# Designing a minibinder against a Bifidobacterium tail assembly chaperone

The target is a tail assembly chaperone from Bifidobacterium, possibly one domain of the full protein: MTAKKNDTETPKKEFPETFGQLVEEYPELKGLPELVPARDFNAEQSADFTVLLTLLDTQMPGLDAKDDPMDAALLVARVVSISNDFYKGLAKDEKAYEQWATGRDGNVLFSAFLALSMFYRVELGKSEASRTPTETARSN

The starting design is a helical minibinder of 65 residues: SDRLIRGFPEFMPVLIERLERAPGDGDAARLYAPFLTYAEIFYRAYPDIPPEELERARRLYEEAQ

Backbone model:
Amino acid sequence: MTAKKNDTETPKKEFPETFGQLVEEYPELKGLPELVPARDFNAEQSADFTVLLTLLDTQMPGLDAKDDPMDAALLVARVVSISNDFYKGLAKDEKAYEQWATGRDGNVLFSAFLALSMFYRVELGKSEASRTPTETARSN
Amino acid sequence: SDRLIRGFPEFMPVLIERLERAPGDGDAARLYAPFLTYAEIFYRAYPDIPPEELERARRLYEEAQ
Repeated sequence: MTAKKNDTETPKKEFPETFGQLVEEYPELKGLPELVPARDFNAEQSADFTVLLTLLDTQMPGLDAKDDPMDAALLVARVVSISNDFYKGLAKDEKAYEQWATGRDGNVLFSAFLALSMFYRVELGKSEASRTPTETARSN
Repeated sequence: SDRLIRGFPEFMPVLIERLERAPGDGDAARLYAPFLTYAEIFYRAYPDIPPEELERARRLYEEAQ
């Protein structure tokens, strides 16, 4: 995160709207091969993504129960492993994806997957909103 | 409501406490850097997170490096 983040950048500021903008903000994603976009998720992919988001929402905030530094490290590793399985399954070229994910620092992959997960969350929310022609789809 | 973000507000005080307990030990602070990254990326989803706590956590991490 840059040092210039300030109080006026509200939680309502939208996440990067294109993958190119996402990579500009999170260069950890540079070179990531093409993935299935959120609007094209099949039902299994949508369900698996809900599980990934649930992991991020329930396990990451549970840091207050983790007094052992090893437990904190294991949580990060679990997030990376589950995220990697999910995004590898979205890769249109699995070998290119594996090259991108190989030889990388675990914390770099962690950051990349978090940024990617937030991007997909926003994109899936937009896809859901487009099925109702009116104002209300932000509830996701 | 959005249950997936519900636990986050209780998270920041704990993260700051952990980073404060690791001053001058870069290896220990580095264990919590992924949690700082989580907070910064998901800050946009938690409207009640005070921005000064994010800045404080980031400074604690940088000073431990």

The site is a mostly hydrophobic surface formed by the target's Met60, Leu63, Ala72, Leu75, Val76, Phe110, Leu114, Ala115 and Met118. Asp57, Asp64 and Asp67 line one side, while Phe15, Glu25 and Tyr26 sit at the far end. The binder lays its second helix along this surface, and its first helix runs beside the aspartates.

All structures and binding effects here are inferred by computation, not observed in experiments. Each variant is built from, and compared with, the parent sequence, meaning the best design up to that point.

1. R3K+G7V+L15K changes three positions in the binder's first helix. Arg3 grazes the target's Asp57, Gly7 lies near its Asp57 and Pro61, and Leu15 brushes its Leu63. In silico, the combination should lower affinity. The variant cannot be placed reliably on the target, so its contacts are unknown. A charged lysine beside a hydrophobic leucine is one plausible cost, and a branched valine where there was no side chain is another. The parent stays.

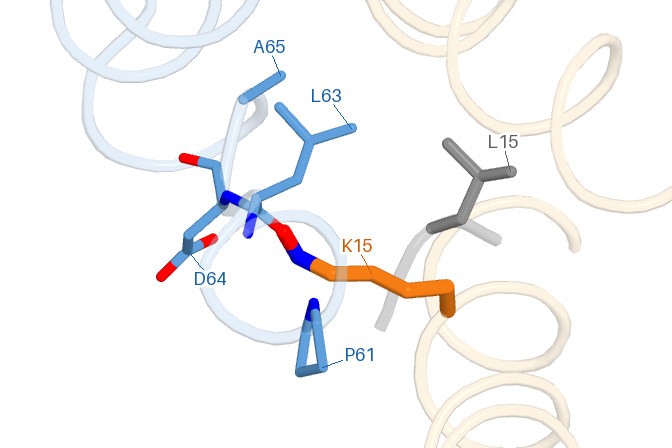
L15K near the target's Pro61, Leu63, Asp64 and Ala65, with the old side chain in gray, the new one in orange and target residues in blue. Here and below, any dashes link polar atoms that lie close in one sampled model; the text follows the consensus of the predictions, so the two can differ.

2. I5S+R18H also alters the first helix. Binder Ile5 only skims the target's Asp57 and Arg121, whereas Arg18 hydrogen bonds to the backbone of target Asp64 and forms a salt bridge with Asp67. This variant is expected to bind on par with the parent sequence. Its position on the target is uncertain, but since histidine is shorter and mostly neutral, the tie hints that arginine is dispensable here. Neither substitution is kept.

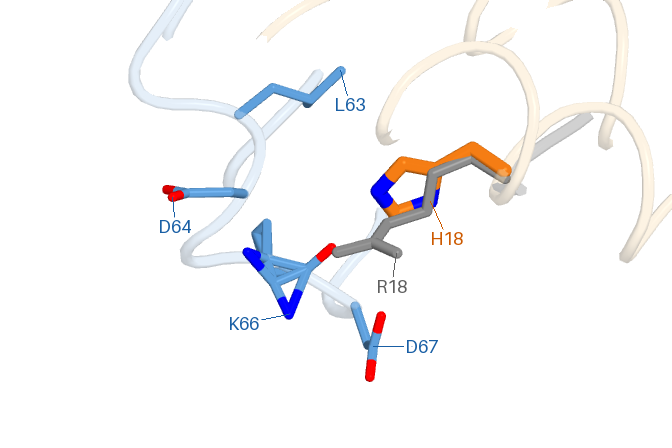
R18H beside the target's Leu63, Asp64, Lys66 and Asp67.

3. G7N+R44A edits both main helices. Binder Gly7 sits lightly against the target's Asp57 and Pro61, and Arg44, late in the second helix, rests on target Phe15 and pairs with Glu25. In our computational screen, the pair is predicted to weaken binding, and it is dropped. No dependable complex emerges. Alanine can supply neither arginine's charge nor its long nonpolar stem, which makes R44A the likelier cause, although this variant cannot separate the two.

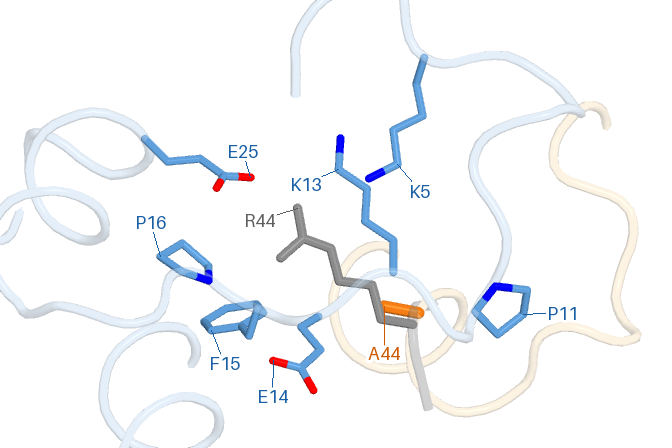
R44A, with the variant laid onto the earlier design's pose, near the target's Lys13, Glu14, Phe15 and Glu25.

4. F8V+I41W+F42T reshapes three hydrophobic side chains of the binder. Phe8 just reaches the target's Pro61, Ile41 nestles among its Tyr26, Leu114 and Ala115, and Phe42 covers its Leu114 and Met118. If these substitutions were made, binding would probably be compromised. The modelled placement is unreliable, but tryptophan may be too large for the isoleucine's niche, and threonine offers much less nonpolar surface than phenylalanine. The parent is unchanged.

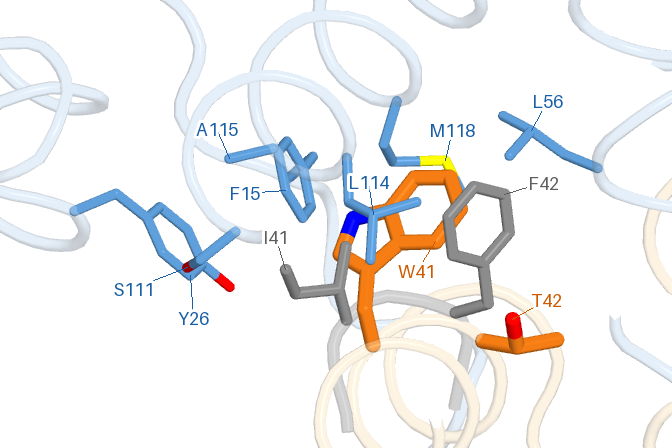
I41W+F42T, with the variant laid onto the earlier design's pose, facing the target's Tyr26, Leu114, Ala115 and Met118.

5. F35W+E40W+I41F puts larger aromatic side chains along the binder's second helix. Phe35 sits in the middle of the site, surrounded by the target's Met60, Leu63, Ala72, Leu75 and Val76. Glu40 has no lasting partner on the target, and Ile41 occupies the niche by target Ala115. With the binder modified this way, its predicted affinity falls, and the variant is set aside. Without a trustworthy structure, crowding is only a guess, though both variants that enlarge Ile41 fare worse.

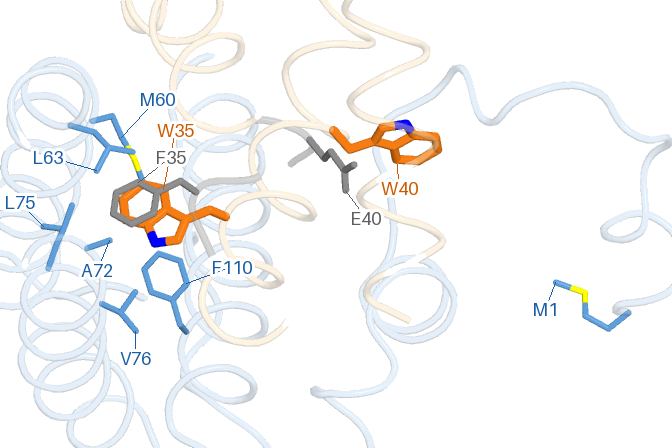
F35W+E40W, shown with the target's Met60, Leu63, Ala72, Leu75, Val76 and Phe110.

6. Y38F+E40D makes two conservative changes in the second helix. Binder Tyr38 lies against the target's Met60 and Leu114 and hydrogen bonds to the backbone of its Leu56, while Glu40 makes no regular contact. With these substitutions, the binder likely ranks below the parent sequence, which stays. How it would dock is unclear. Phenylalanine lacks the hydrogen-bonding hydroxyl, and aspartate is a poorer helix former than glutamate, so either change could matter.

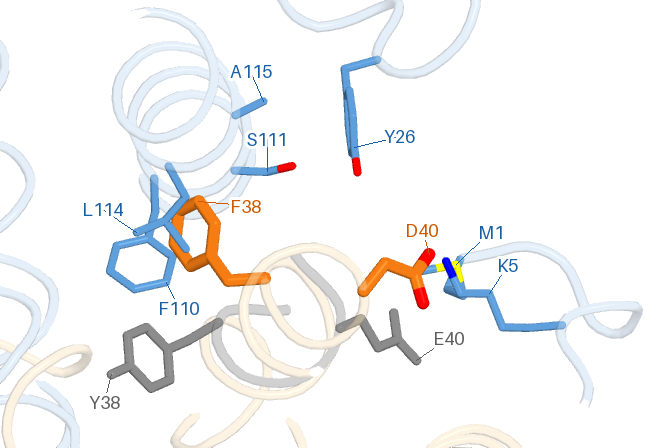
Y38F+E40D, with the variant laid onto the earlier design's pose, near the target's Tyr26, Phe110, Ser111, Leu114 and Ala115.

7. G7S+E53D adds a small polar side chain at binder Gly7, next to the target's Asp57 and Pro61, and shortens Glu53, which is off the interface in the third helix. In silico, this should not alter affinity. Ser7 hydrogen bonds to Asp57 and leans on Pro61, and binder Ala45 reaches target Phe15. However, binder Leu4 leaves target Leu53, Phe11 leaves Pro61, and Tyr38 loses its backbone hydrogen bond. The gains and losses may cancel, and the parent is retained.

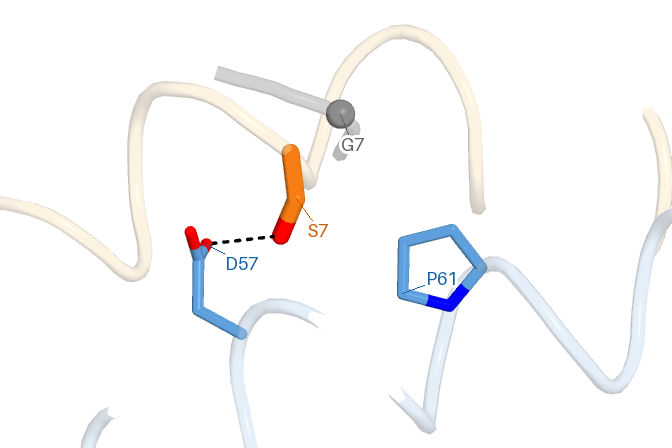
G7S next to the target's Asp57 and Pro61.

8. D2Q+F11Y+E40D touches one interface position, binder Phe11, which lies across the target's Met60, Pro61 and Leu63. Asp2 and Glu40 have no consistent contacts with the target. The variant is predicted to bind more weakly than the parent sequence, and it is not adopted. No clear binding arrangement is found. Tyrosine's hydroxyl could be costly to bury on this nonpolar patch, but E40D has now appeared in two losing variants and cannot be excused.

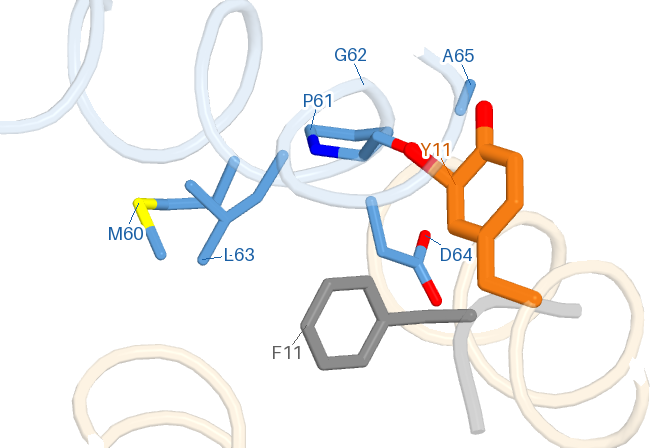
F11Y by the target's Met60, Pro61, Leu63 and Asp64.

9. R18Q+R21K changes two arginines late in the binder's first helix. Arg18 engages the target's Asp64 backbone and Asp67, while Arg21 has no settled partner. In our computational screen, the pair is predicted to strengthen binding. Lys21 takes over the salt bridge to Asp67, and Gln18 lightly contacts target Leu63, Asp64 and Asp67. Binder Glu10 meets target Pro61, and Arg44 gains a hydrogen bond to the Lys13 backbone. Binder Phe11 slips off Leu63, and Tyr38 loses its hydrogen bond, so that bond seems optional. Asp67 may be better served from one helical turn further along. Both substitutions enter the parent sequence.

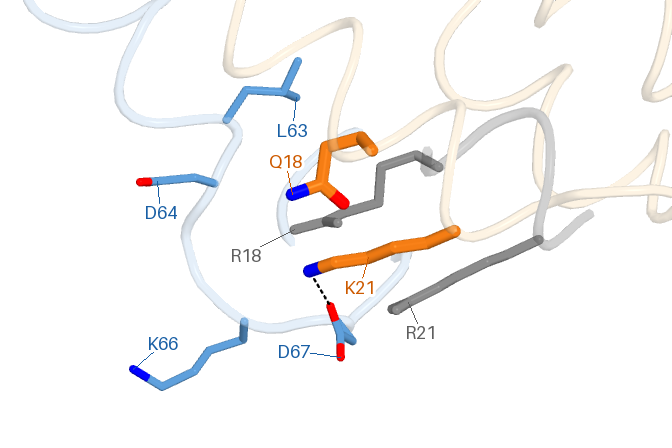
R18Q+R21K alongside the target's Leu63, Asp64, Lys66 and Asp67.

10. V14L+R44Y+Y46Q alters both ends of the interface. Binder Val14 contacts the target's Leu63 and Asp64, and Tyr46, in the loop after the second helix, touches its Met118. Arg44 now hydrogen bonds to the backbone of target Lys13 and Glu14 while still holding Phe15 and Glu25. If these changes were made, binding would probably be severely compromised. The resulting complex is too uncertain to read. Tyrosine cannot replace the salt bridge, glutamine is a less hydrophobic partner for methionine, and leucine may crowd the target loop. None is kept.

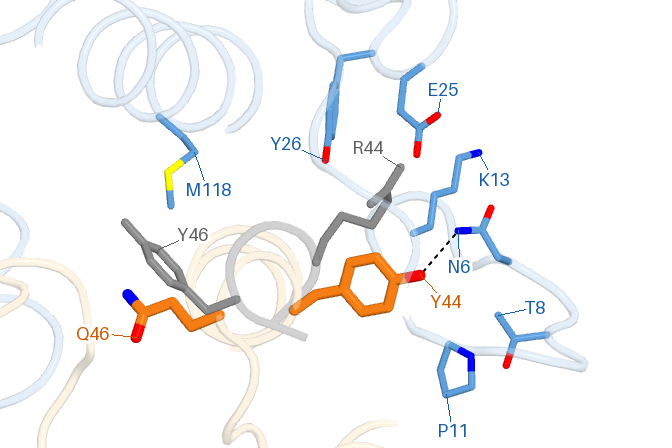
R44Y+Y46Q, shown with the target's Lys13, Glu25, Tyr26 and Met118.

11. K21R+L31A+R44A restores arginine in place of binder Lys21, the partner of target Asp67. It also trims Leu31, which rests on target Pro69, and Arg44, with its network around target Glu25. The binder's predicted affinity falls steeply, so the parent stands. There is no reliable structure to inspect, but every variant that replaces Arg44 does worse. That points to the arginine's importance, even though it is never changed alone.

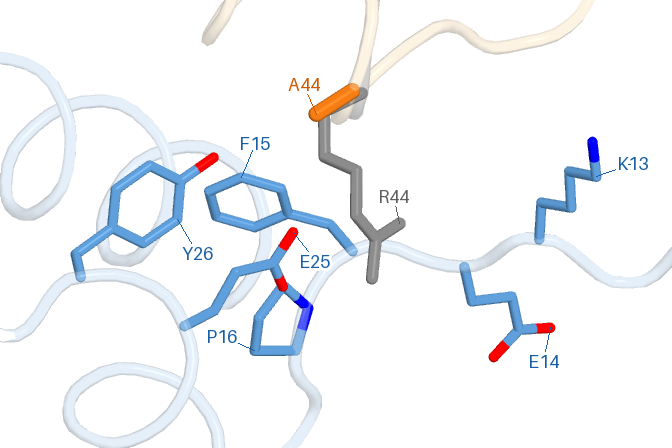
R44A facing the target's Lys13, Glu14, Phe15, Pro16, Glu25 and Tyr26.

12. L31N+P34F edits the early part of the binder's second helix, where Leu31 meets the target's Pro69 and Pro34 fits against its Val76 and Phe110. With this pair, the binder likely ranks far below the parent sequence, and both are discarded. The docking is ambiguous. Asparagine brings a polar amide to a nonpolar contact, and phenylalanine may not fit where the compact proline ring does.

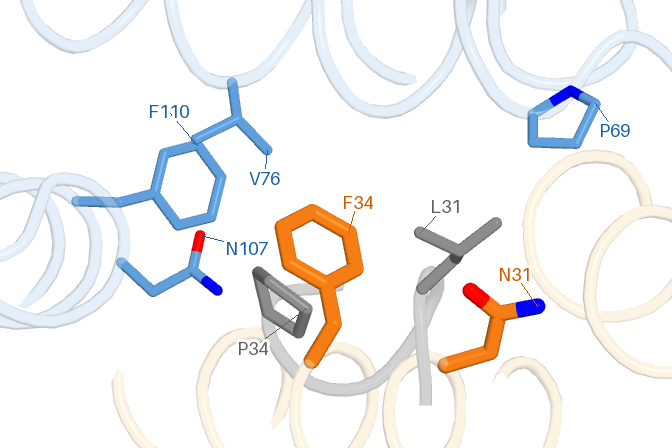
L31N+P34F, with the variant laid onto the earlier design's pose, by the target's Pro69, Val76, Asn107 and Phe110.

13. L4K+F11A replaces two hydrophobic residues in the first helix. In the current parent, binder Leu4 grazes the target's Asp57 and Arg121, and Phe11 lies on its Met60. In silico, the pair should lower affinity sharply, and it is not carried forward. No convincing placement is found. Alanine probably leaves a gap over Met60, and lysine may be repelled by Arg121. Together with variant 8, this suggests that position 11 prefers a large, fully nonpolar side chain.

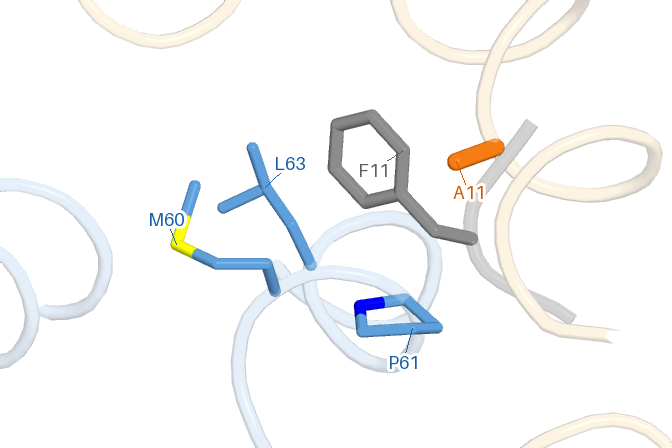
F11A beside the target's Met60, Pro61 and Leu63.

14. G7N+P51R returns to binder Gly7, near the target's Asp57 and Pro61, and changes Pro51, a loop residue off the interface. The variant is expected to bind more strongly than the parent sequence. Asn7 lies against Asp57 and hydrogen bonds to it through both side chain and backbone, while Arg51 finds no regular partner. An amide suits this acidic edge, so Asn7 is the more obvious contributor, though an indirect effect of Arg51 is possible. The result also strengthens the suspicion against R44A in variant 3. Both substitutions are kept.

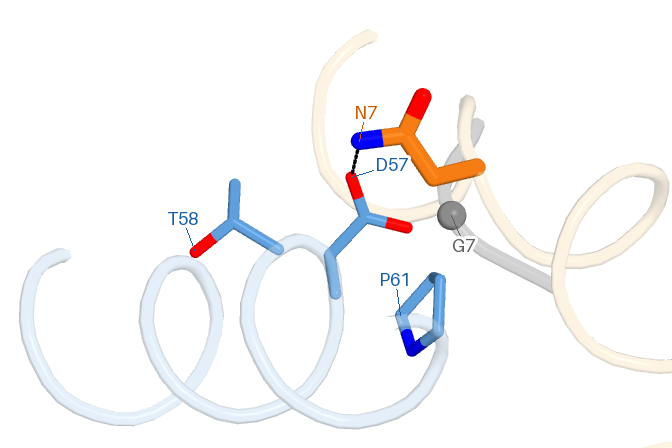
G7N near the target's Asp57, Thr58 and Pro61.

15. P9L+V14G+R30Q removes the side chain of binder Val14, which contacts the target's Leu63 and Asp64. Pro9 in the first helix and Arg30 in the second do not engage the target. In our computational screen, the trio is predicted to strengthen binding. Gly14 only brushes the target, and Leu9 and Gln30 stay clear of it. Binder Gln18 gains a hydrogen bond to the Leu63 backbone and Leu4 settles against target Arg121, although Arg6 and Asn7 lose backbone hydrogen bonds to Asp57 and Phe11 leaves Pro61. Glycine may let the helix approach the target loop more closely, and removing a proline may steady that helix. All three join the parent sequence.

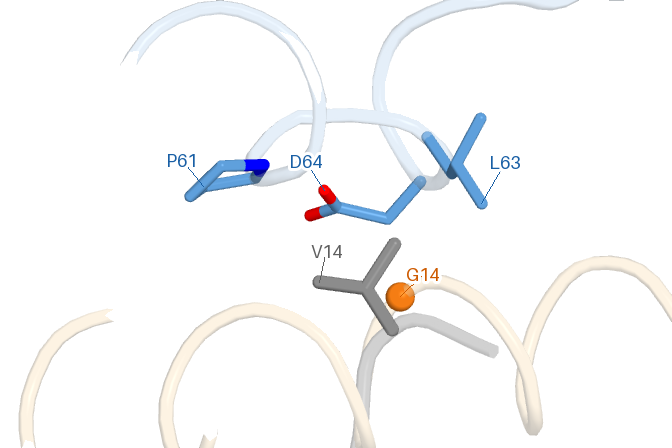
V14G opposite the target's Pro61, Leu63 and Asp64.

16. P47Y+D48E changes the loop after the binder's second helix, where neither Pro47 nor Asp48 is in sustained contact with the target. If these substitutions were made, binding would probably be badly compromised. Tyr47 does reach the target's Lys12, Lys13 and Glu14, and binder Ile41 picks up Phe15, while Glu48 remains unpaired. But binder Asn7, Gln18 and Arg44 lose close packing with target Asp57, Leu63 and Glu25, respectively. The proline may shape the loop, or the new ring may nudge the binder out of position, so extra contacts need not help. The parent stays.

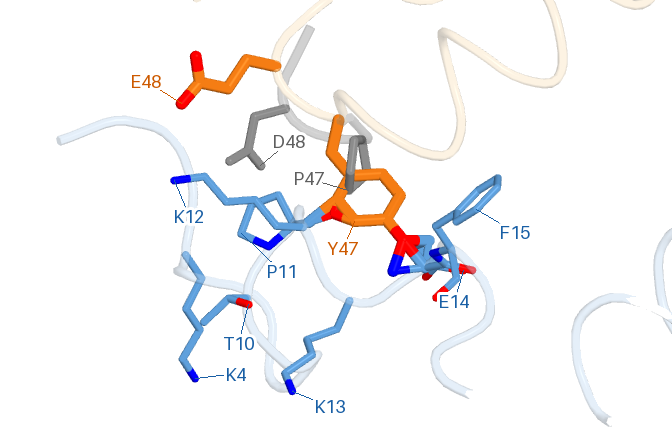
P47Y+D48E near the target's Pro11, Lys12, Lys13, Glu14 and Phe15.

17. D25N+A28L+L31A reworks the binder's first loop and the start of its second helix. Asp25 and Ala28 have no stable target contacts, and Leu31 rests on the target's Pro69. With these modifications, the binder's predicted affinity rises. Ala31 still contacts Pro69, Leu28 just reaches it, and Asn25 remains off the interface. These small changes do not fully explain the gain, though removing a negative charge could help against an acidic site. Alanine is evidently tolerated at position 31 in this setting, so L31A is a less likely culprit in variant 11. All three are kept.

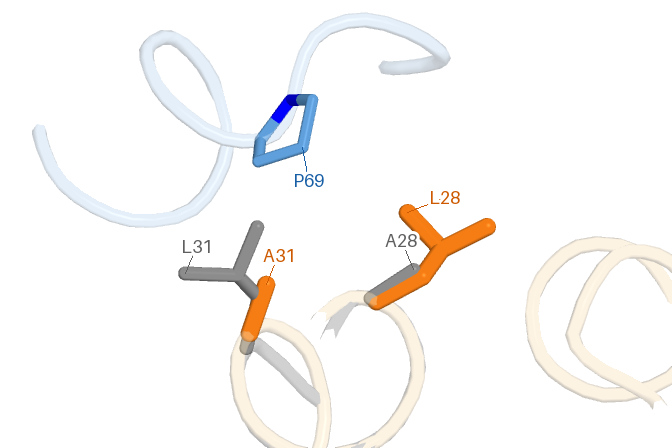
A28L+L31A beside the target's Pro69.

Variant 17 is the best design overall. It carries G7N+P9L+V14G+R18Q+R21K+D25N+A28L+R30Q+L31A+P51R, is predicted to bind far better than the starting design, and has a confidently modelled interface.

Its sequence is: SDRLIRNFLEFMPGLIEQLEKAPGNGDLAQAYAPFLTYAEIFYRAYPDIPREELERARRLYEEAQ

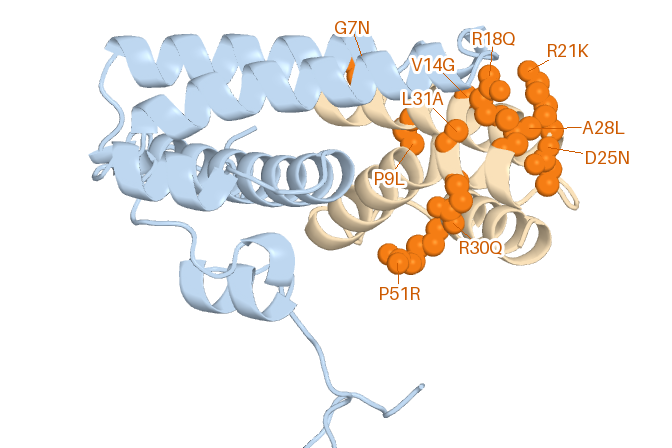
The whole final complex, with the target in pale blue, the binder in pale orange and the side chains that differ from the start as orange spheres.

For this target, the predictions favor a hydrophobic second helix that keeps its original fit. Binder Phe35 fills the centre around the target's Met60, Leu63 and Val76, with compact Pro34 against Val76 and Phe110. Binder Tyr38, Ile41, Phe42, Ala45 and Tyr46 cover the stretch around target Leu114 and Met118. Binder Phe11, Leu15 and Tyr32 close around target Leu63, with Tyr32 also hydrogen bonding to the backbone of Lys66 and Asp67. Leu4 lies against target Arg121, and a nonpolar side chain as small as alanine serves at position 31.

At the edges, the predictions favor well-placed polar groups. Binder Arg44 secures the target's Glu25, Phe15 and nearby backbone. Binder Lys21 pairs with target Asp67, while Gln18 hydrogen bonds to Asp67 and the backbone of Leu63 and Asp64, with room left by Gly14. Asn7 is a less certain preference, since its contacts with Asp57 do not persist in the final model. Binder Glu17 remains close to the like-charged target Asp64, an untested place for improvement.

The predictions argue against replacing Arg44, enlarging positions 34, 35 or 41, making the hydrophobic contacts more polar, replacing Phe11, or altering the Pro47 and Asp48 loop. Because every variant combines substitutions, these are patterns across designs and not verdicts on single residues.